Scientist: The target is an HPt domain-containing protein from Alphaproteobacteria: MSDMLCEETLNELVEQVGAELVATLLVDLADDAGGRVANMQNLLAANDMDELRKEAHTLKSSTGTLGLTLLSEQAAIIERKLVTGEGPEVAPIVPELTKLLEDGLAAANIWIADKV

The starting minibinder is: SKFAYLSRRFLLEAAEALKREIPPDEFARRVREFIEEFGDDDEDDEEDFDRIMEQLLRALRRIRRRRRRR

Computed backbone of the complex, before any changes:
């Protein structure tokens, strides 16, 4: 069981709402989170910390809802640091989000293939 | 948490909409009423609920198009 993907979360969702909806939401998340991570890198470069905080909040919630736990945890760290005035400390974290997303989506794609 | 609970409720509403073939516009109206009635004063959570609603709406429309082609 991968730390990048909480299969328990996804399996519970499938039991409650069906595999078709969960798989569709994961596919939509891939596009949405990809754009959001790219936007966060741009916001960091522009020093737009308020918008960066808002994007981190959304990334945390959307990825956490669908079981991308490691990425959600990093997004939560970014949000927390920006809320507490520790904005410069997010600079080394934000660039790593792309790899975490790629790894999380790879795990999700494997999970989807097993269910469809 | 309150966010996790409400987001799960929205997913359940979406599943019901697929099962009973509720039109996407009616689904969106029901979810927006939940956001207005049970959402709190937290501005960040309200924006997240709106985004979740739009993502579910997109997913419902995509699933319905696929089902009609089969």
């Amino acid at each position: 069981m991968s730390d990048m993907l909480c299969e328990e979360t996804l399996n519970e969702l499938v039991e409650q709402v069906g595999a078709e909806l969960v798989a569709t939401l994961l596919v939509d998340l891939a596009d949405d989170a990809g754009g959001r991570v790219a936007n966060m890198q741009n916001l960091l470069a522009a020093n737009d910390m308020d918008e960066l905080r808002k994007e981190a909040h959304t990334l945390k919630s959307s990825t956490g809802t669908l079981g991308l736990t490691l990425l959600s945890e990093q997004a939560a760290i970014i949000e927390r640091k920006l809320v507490t005035g520790e904005g410069p400390e997010v600079a080394p974290i934000v660039p790593e989000l792309t790899k975490l997303l790629e790894d999380g989506l790879a795990a999700a794609n494997i999970w989807i293939a097993d269910k469809v | 948490s309150k966010f996790a609970y409400l987001s799960r409720r929205f997913l359940l509403e979406a599943a019901e909409a697929l099962k009973r073939e509720i039109p996407p516009d009616e689904f969106a109206r029901r979810v927006r009423e939940f956001i207005e009635e049970f959402g709190d004063d937290d501005e960040d959570d309200e924006e997240d609920f709106d985004r979740i609603m739009e993502q579910l709406l997109r997913a419902l429309r995509r699933i319905r198009r696929r089902r009609r082609r089969r």

Where do they meet?

Colleague: Binder helices 1 and 3 lie against a helical face of the target. That face has a hydrophobic patch of Leu13, Val17, Leu21 and Leu25, bordered by Glu20, Thr24 and Asp28, and a polar region around Arg53, His57, Thr58 and Ser61. All structures and changes in binding here are computed, not measured.

Scientist: Tell me what the binder replacement Arg67Lys does to affinity.

Colleague: It lowers predicted affinity. Arg67 forms a salt bridge with target Glu20, which the shorter lysine hardly reaches, and binder Leu11 also loses its packing against target Leu25. Keeping the charge is apparently not enough.

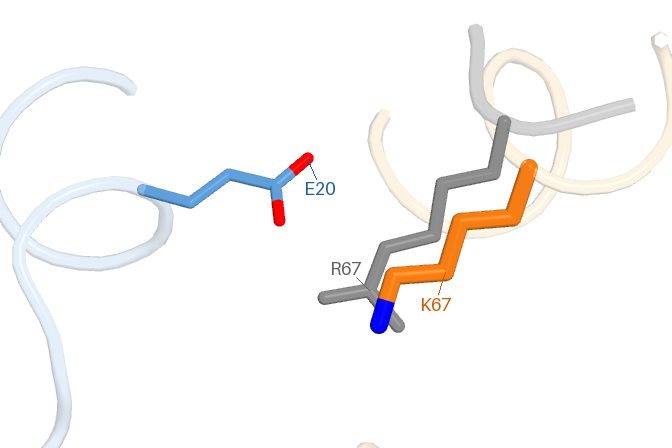
Arg67Lys near Glu20, with the old side chain gray, the new one orange and target residues blue. Throughout, dashed lines are the polar contacts of just the one model drawn; the description keeps to bonds found in a majority of the models.

Scientist: Is Arg51Leu tolerated without loss of affinity?

Colleague: Yes, predicted affinity is about unchanged. Arg51 rests on target Thr58 but sits near the like charge of target Arg36. Leucine only grazes both, while binder Asp48 gains packing on Thr58. Lost contact and relieved repulsion may cancel. The starting design stays.

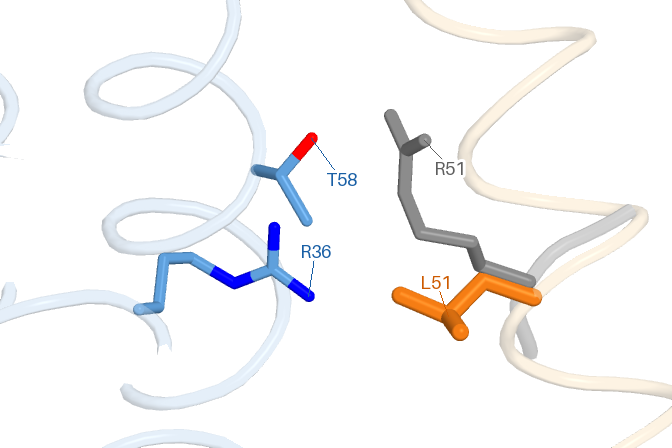
Arg51Leu with target Arg36 and Thr58.

Scientist: Explain whether the Arg62Ile variant gains or loses affinity.

Colleague: It gains predicted affinity and becomes the incumbent, our best so far. Position 62 trades a salt bridge with target Asp28 for packing on target Thr24, and binder Arg58 takes over the bridge. Binder Arg66 loses its hydrogen bond to Thr24, but the added nonpolar contact plausibly outweighs that.

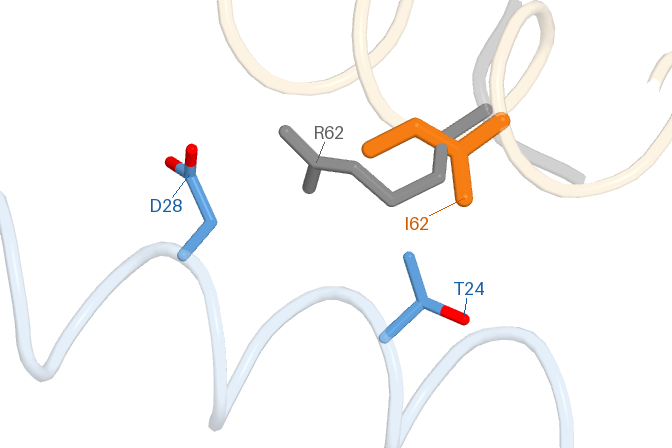
Arg62Ile with target Thr24 and Asp28.

Scientist: What do Ser7Ala, Leu11Ile, Asp40Val and Gln55Ser do together?

Colleague: They raise predicted affinity, and all four carry forward. Ile11 keeps leucine's contacts with target Leu13 and Leu25 and adds Val17. Ser55 hydrogen-bonds to target Asp28, which glutamine only brushed. Position 7 still just skims target Thr65, and position 40, in a loop, has no lasting contact either way. Binder Arg8 loses packing on target Gln16. No single replacement can take the credit.

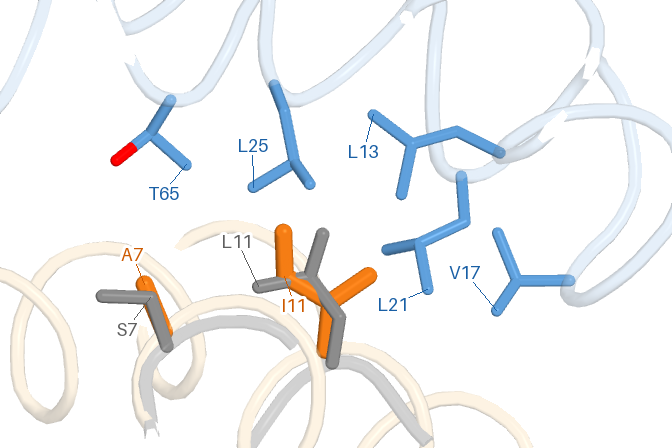
Leu11Ile and Ser7Ala with target Leu13, Val17, Leu25 and Thr65.

Scientist: Is Asp44Leu tolerated?

Colleague: No, predicted affinity drops sharply, and the binder has no reliable placement. Asp44 forms a salt bridge with target Arg53 and lies against His57. Leucine removes a nearby repulsion with target Glu79 but cannot pair with arginine, so the bridge probably matters more.

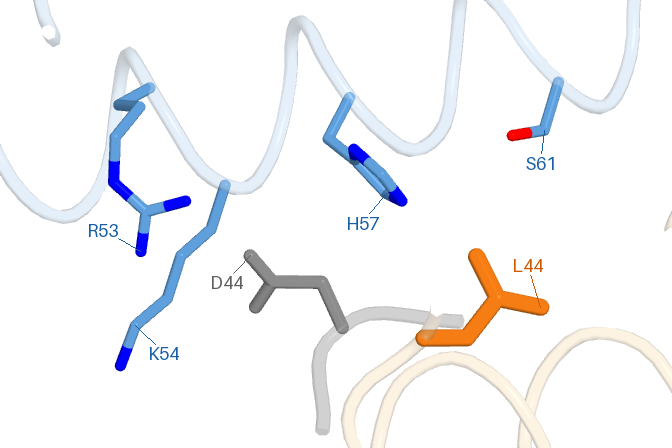
Asp44Leu laid onto the earlier pose, with target Arg53 and His57.

Scientist: Does the variant with Phe3Thr, Leu12Ile, Asp48Gly and Ser55Asp gain or lose against the incumbent?

Colleague: It loses heavily in the prediction. Glycine removes Asp48's hydrogen bonds to target His57, Thr58 and Ser61, and Thr3 largely gives up phenylalanine's packing on Ser61. Asp55 drops the hydrogen bond to target Asp28 and puts negative charge near Asp32. Position 12 shifts from target Gln16 to Val17, and binder Arg66 loses its bridge to target Glu20. The lost polar contacts are likely culprits, though none is tested alone.

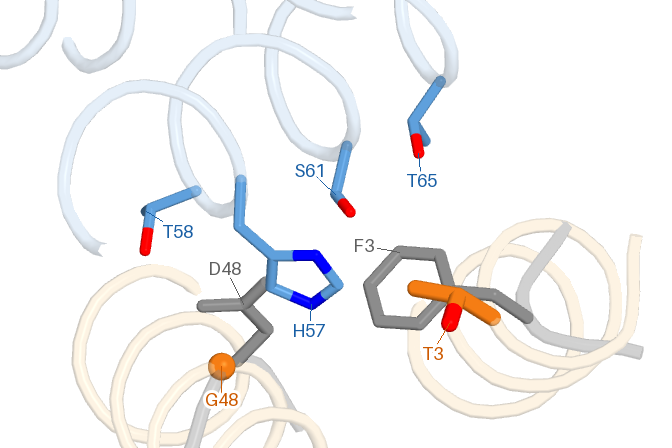
Asp48Gly and Phe3Thr with target His57, Thr58 and Ser61.

Scientist: Tell me the effect of Ile11Thr, Ala59Pro, Ile63Val and Arg66Glu.

Colleague: They greatly lower predicted affinity, leaving no trustworthy pose. Threonine brings a hydroxyl to the target's hydrophobic patch, valine shortens a side chain resting on target Leu21, and glutamate reverses the charge that pairs with target Glu20. Proline, replacing an alanine against target Thr24, could also disrupt helix 3. Any of these might contribute.

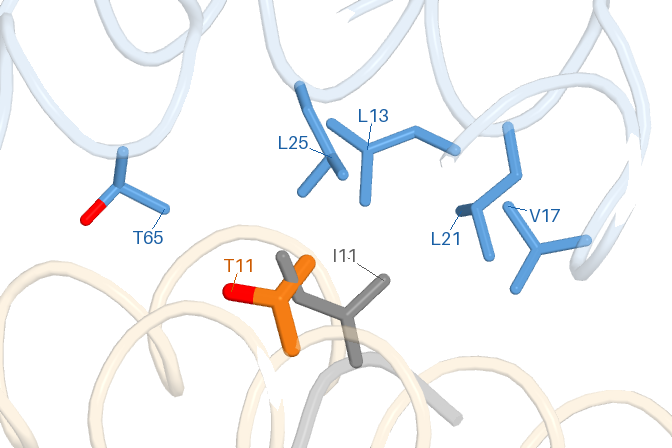
Ile11Thr with target Leu13, Val17 and Leu25.

Scientist: Are Asp44Glu, Asp45Asn, Arg58Gln and Ile62Leu tolerated?

Colleague: No, the predicted loss is large, and the binding mode becomes uncertain. In the incumbent, these positions contact target Arg53, His57, Asp28 and Thr24, respectively. The replacements look mild, but two remove a charge and the others alter reach or branching. Which matters most is unresolved.

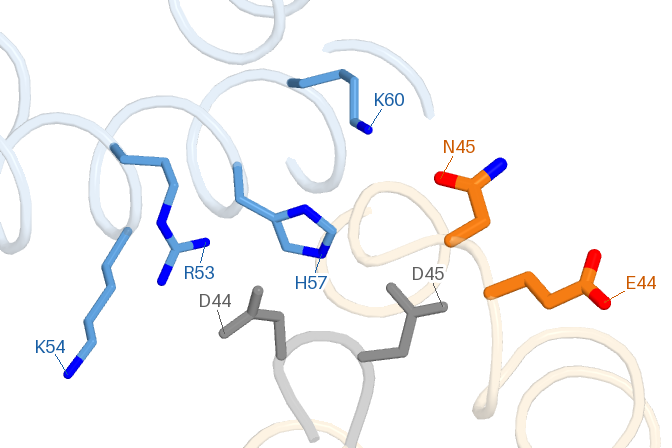
Asp44Glu and Asp45Asn laid onto the earlier pose, with target Arg53 and His57.

Scientist: Does Ile63Asn gain or lose affinity?

Colleague: It loses a great deal of predicted affinity, with no convincing pose. Ile63 nestles against target Glu20, Leu21 and Thr24. Asparagine is polar and less favorable in a helix, so this spot seems to need a nonpolar side chain.

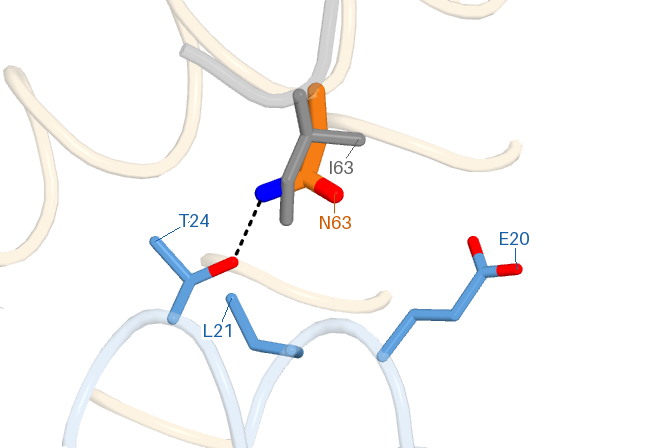
Ile63Asn with target Glu20, Leu21 and Thr24.

Scientist: What do Arg51Met, Leu56Phe, Ala59Pro and Ile62Val do?

Colleague: Predicted affinity falls steeply, and no dependable complex emerges. Methionine cannot reproduce Arg51's hydrogen bond to target Thr58 in the incumbent, phenylalanine adds bulk against target Leu25, and valine offers less surface to target Thr24. Proline within helix 3 is again a suspect, but only that.

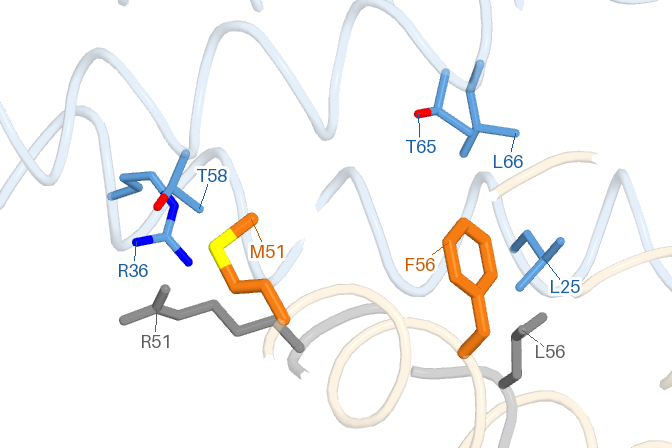
Arg51Met and Leu56Phe laid onto the earlier pose, with target Leu25, Arg36 and Thr58.

Scientist: Can the binder take Asp45His, Ala59Tyr, Arg66Ala and Arg67Gln without loss?

Colleague: No, it is predicted to bind far more weakly, and its position is unclear. The variant removes both arginines that pair with target Glu20 and the aspartate that hydrogen-bonds to target His57. Tyrosine may also be too large where alanine fits against target Thr24.

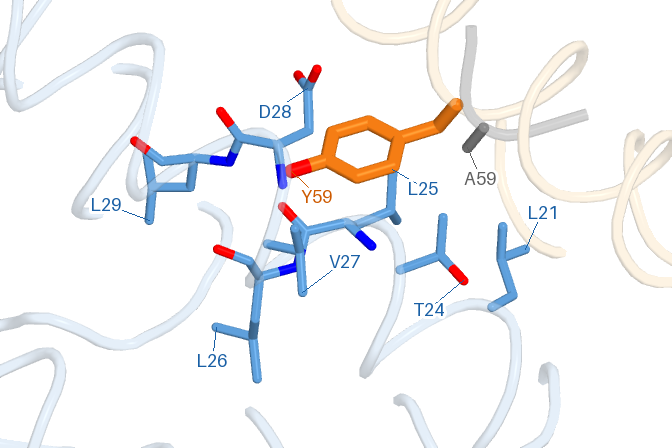
Ala59Tyr laid onto the earlier pose, with target Thr24, Leu25 and Asp28.

Scientist: Explain how Leu56Val compares with the incumbent.

Colleague: It loses much of the predicted affinity. Leu56 packs against target Leu25, whereas valine scarcely reaches it. Binder Ala59 picks up contact with Leu25, apparently without compensating. Reach seems to matter as well as hydrophobicity.

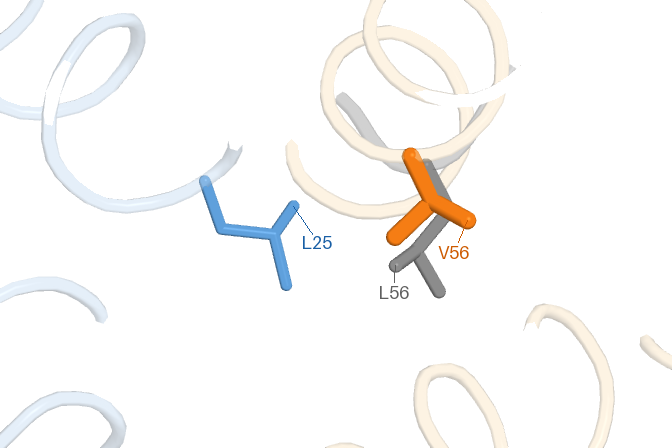
Leu56Val with target Leu25.

Scientist: Tell me what Arg58Tyr does.

Colleague: It lowers predicted affinity sharply. Tyrosine gives up the salt bridge with target Asp28 and makes only glancing contact, while binder Ile63 comes off target Thr24. Binder Arg51 gains a bridge to target Asp32, but that seems a poor substitute for pairing with Asp28.

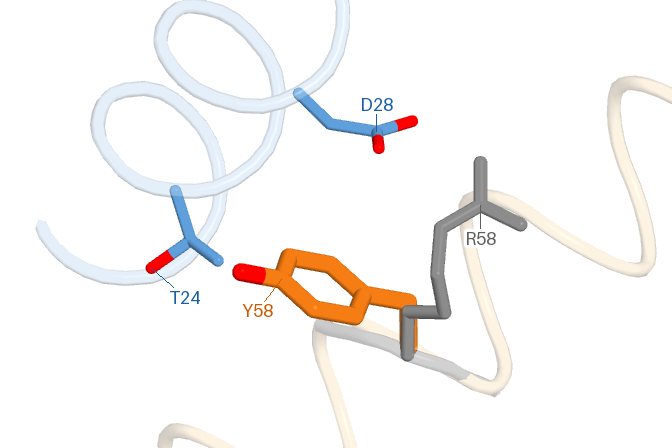
Arg58Tyr with target Thr24 and Asp28.

Scientist: Are Ala7Met, Ala14Gly, Asp44Ile and Asp45His tolerated?

Colleague: No, modelled affinity is far lower. Met7 gains packing on target Thr65, but Gly14 loses a faint contact with target Leu21, and Ile44 abandons target Arg53 and His57. His45 leans on His57 instead of hydrogen-bonding to it. Hydrogen bonds from binder Arg8 to target Gln16 and binder Asp48 to target Thr58 also disappear. This fits the Asp44Leu result, without isolating position 44.

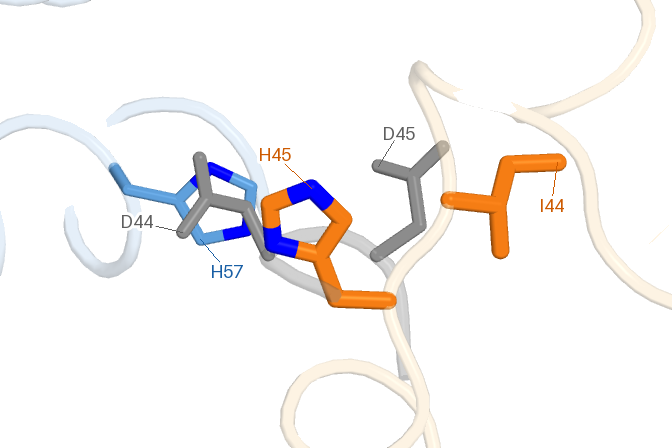
Asp44Ile and Asp45His with target His57, the old binder laid onto the new pose.

Scientist: Does Ser55Arg gain or lose affinity?

Colleague: It loses predicted affinity. Arginine replaces serine's hydrogen bond to target Asp28 with a salt bridge and packs against Asp28 and Leu29, yet binder Ala59 loses contact with target Thr24. Perhaps the larger side chain pushes the helix away; new contacts alone don't ensure a gain.

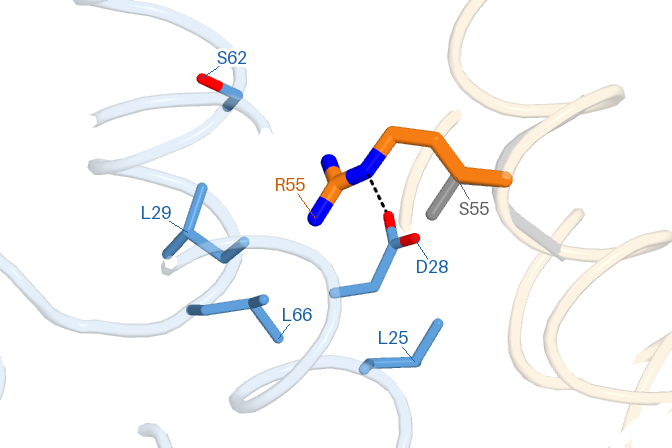
Ser55Arg with target Asp28 and Leu29.

Scientist: What does Phe49Leu do to affinity?

Colleague: It raises predicted affinity, and this variant becomes the incumbent. Neither side chain at this helix 3 position makes a lasting target contact, so contacts don't explain the gain. An effect on the binder's own packing is possible.

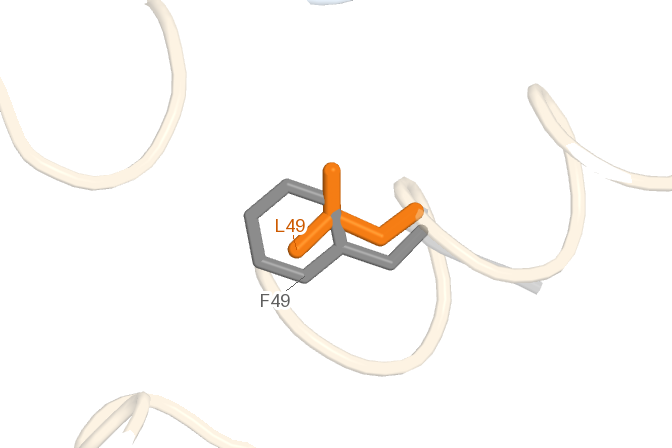
Phe49Leu, with no target residue close enough to draw.

Scientist: Is Arg67His tolerated?

Colleague: Yes, computed affinity is about the same, and the incumbent keeps arginine. Histidine exchanges the salt bridge with target Glu20 for a hydrogen bond. Given the lysine result, engaging Glu20 seems to matter more here than carrying a positive charge.

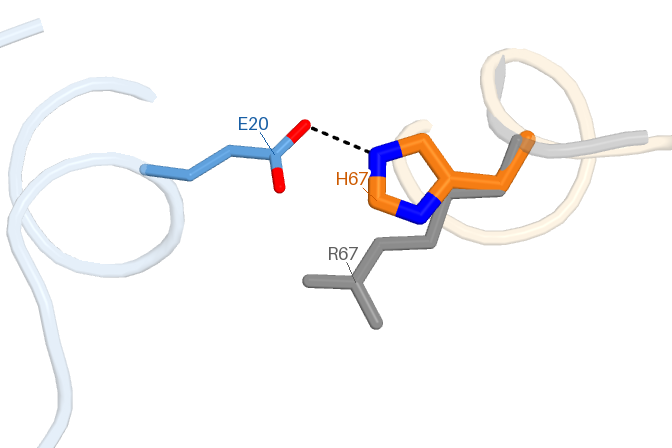
Arg67His with target Glu20.

Scientist: Explain whether Ala14Leu gains or loses affinity.

Colleague: It suffers a large predicted loss. Leucine packs against target Leu21, which alanine only skims, but binder Ala59 separates from target Thr24. As with Ser55Arg, extra bulk may unseat a contact elsewhere.

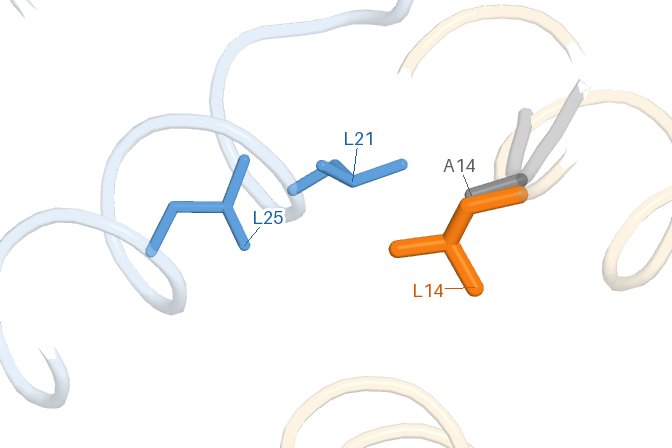
Ala14Leu with target Leu21 and Leu25.

Scientist: Which design is best overall?

Colleague: The one carrying Ser7Ala, Leu11Ile, Asp40Val, Phe49Leu, Gln55Ser and Arg62Ile. It has a confidently modelled interface and is predicted to bind far better than the start. Its sequence is: SKFAYLARRFILEAAEALKREIPPDEFARRVREFIEEFGVDDEDDEEDLDRIMESLLRALRIIRRRRRRR

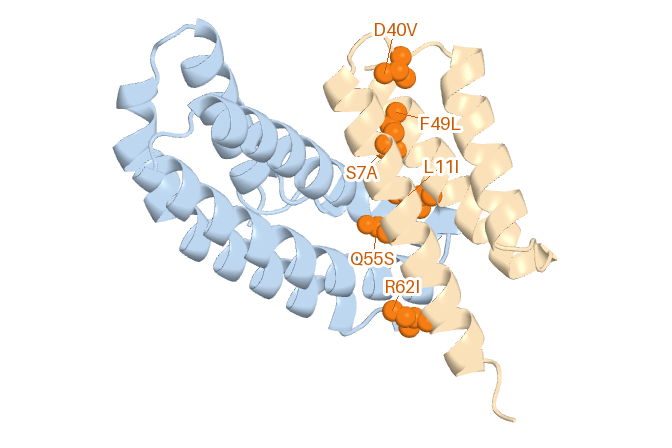
The final complex, target pale blue and binder pale orange, with side chains that differ from the start as orange spheres.

Scientist: So what does this target want from a binder?

Colleague: The predictions favor well-fitted aliphatic side chains over its hydrophobic patch and Thr24: binder Ile11, Leu56, Ile62 and Ile63, with small alanines at 14 and 59. Around that core they favor matched polar partners: binder Asp44 for target Arg53, Arg58 and Ser55 for target Asp28, and Arg66 plus arginine or histidine at 67 for target Glu20. Binder Asp45 and Asp48 hydrogen-bond to the target's His57, Thr58 and Ser61 region, though their value, like that of Ile11, Ala59 and Arg66, is inferred from combined replacements. Away from the interface, leucine is preferred at 49.

The predictions argue against shortening Leu56, making position 63 polar, removing the charge at 44 or 58, putting lysine at 67, or adding bulk at 14 or 55. Proline in helix 3 is probably best avoided too.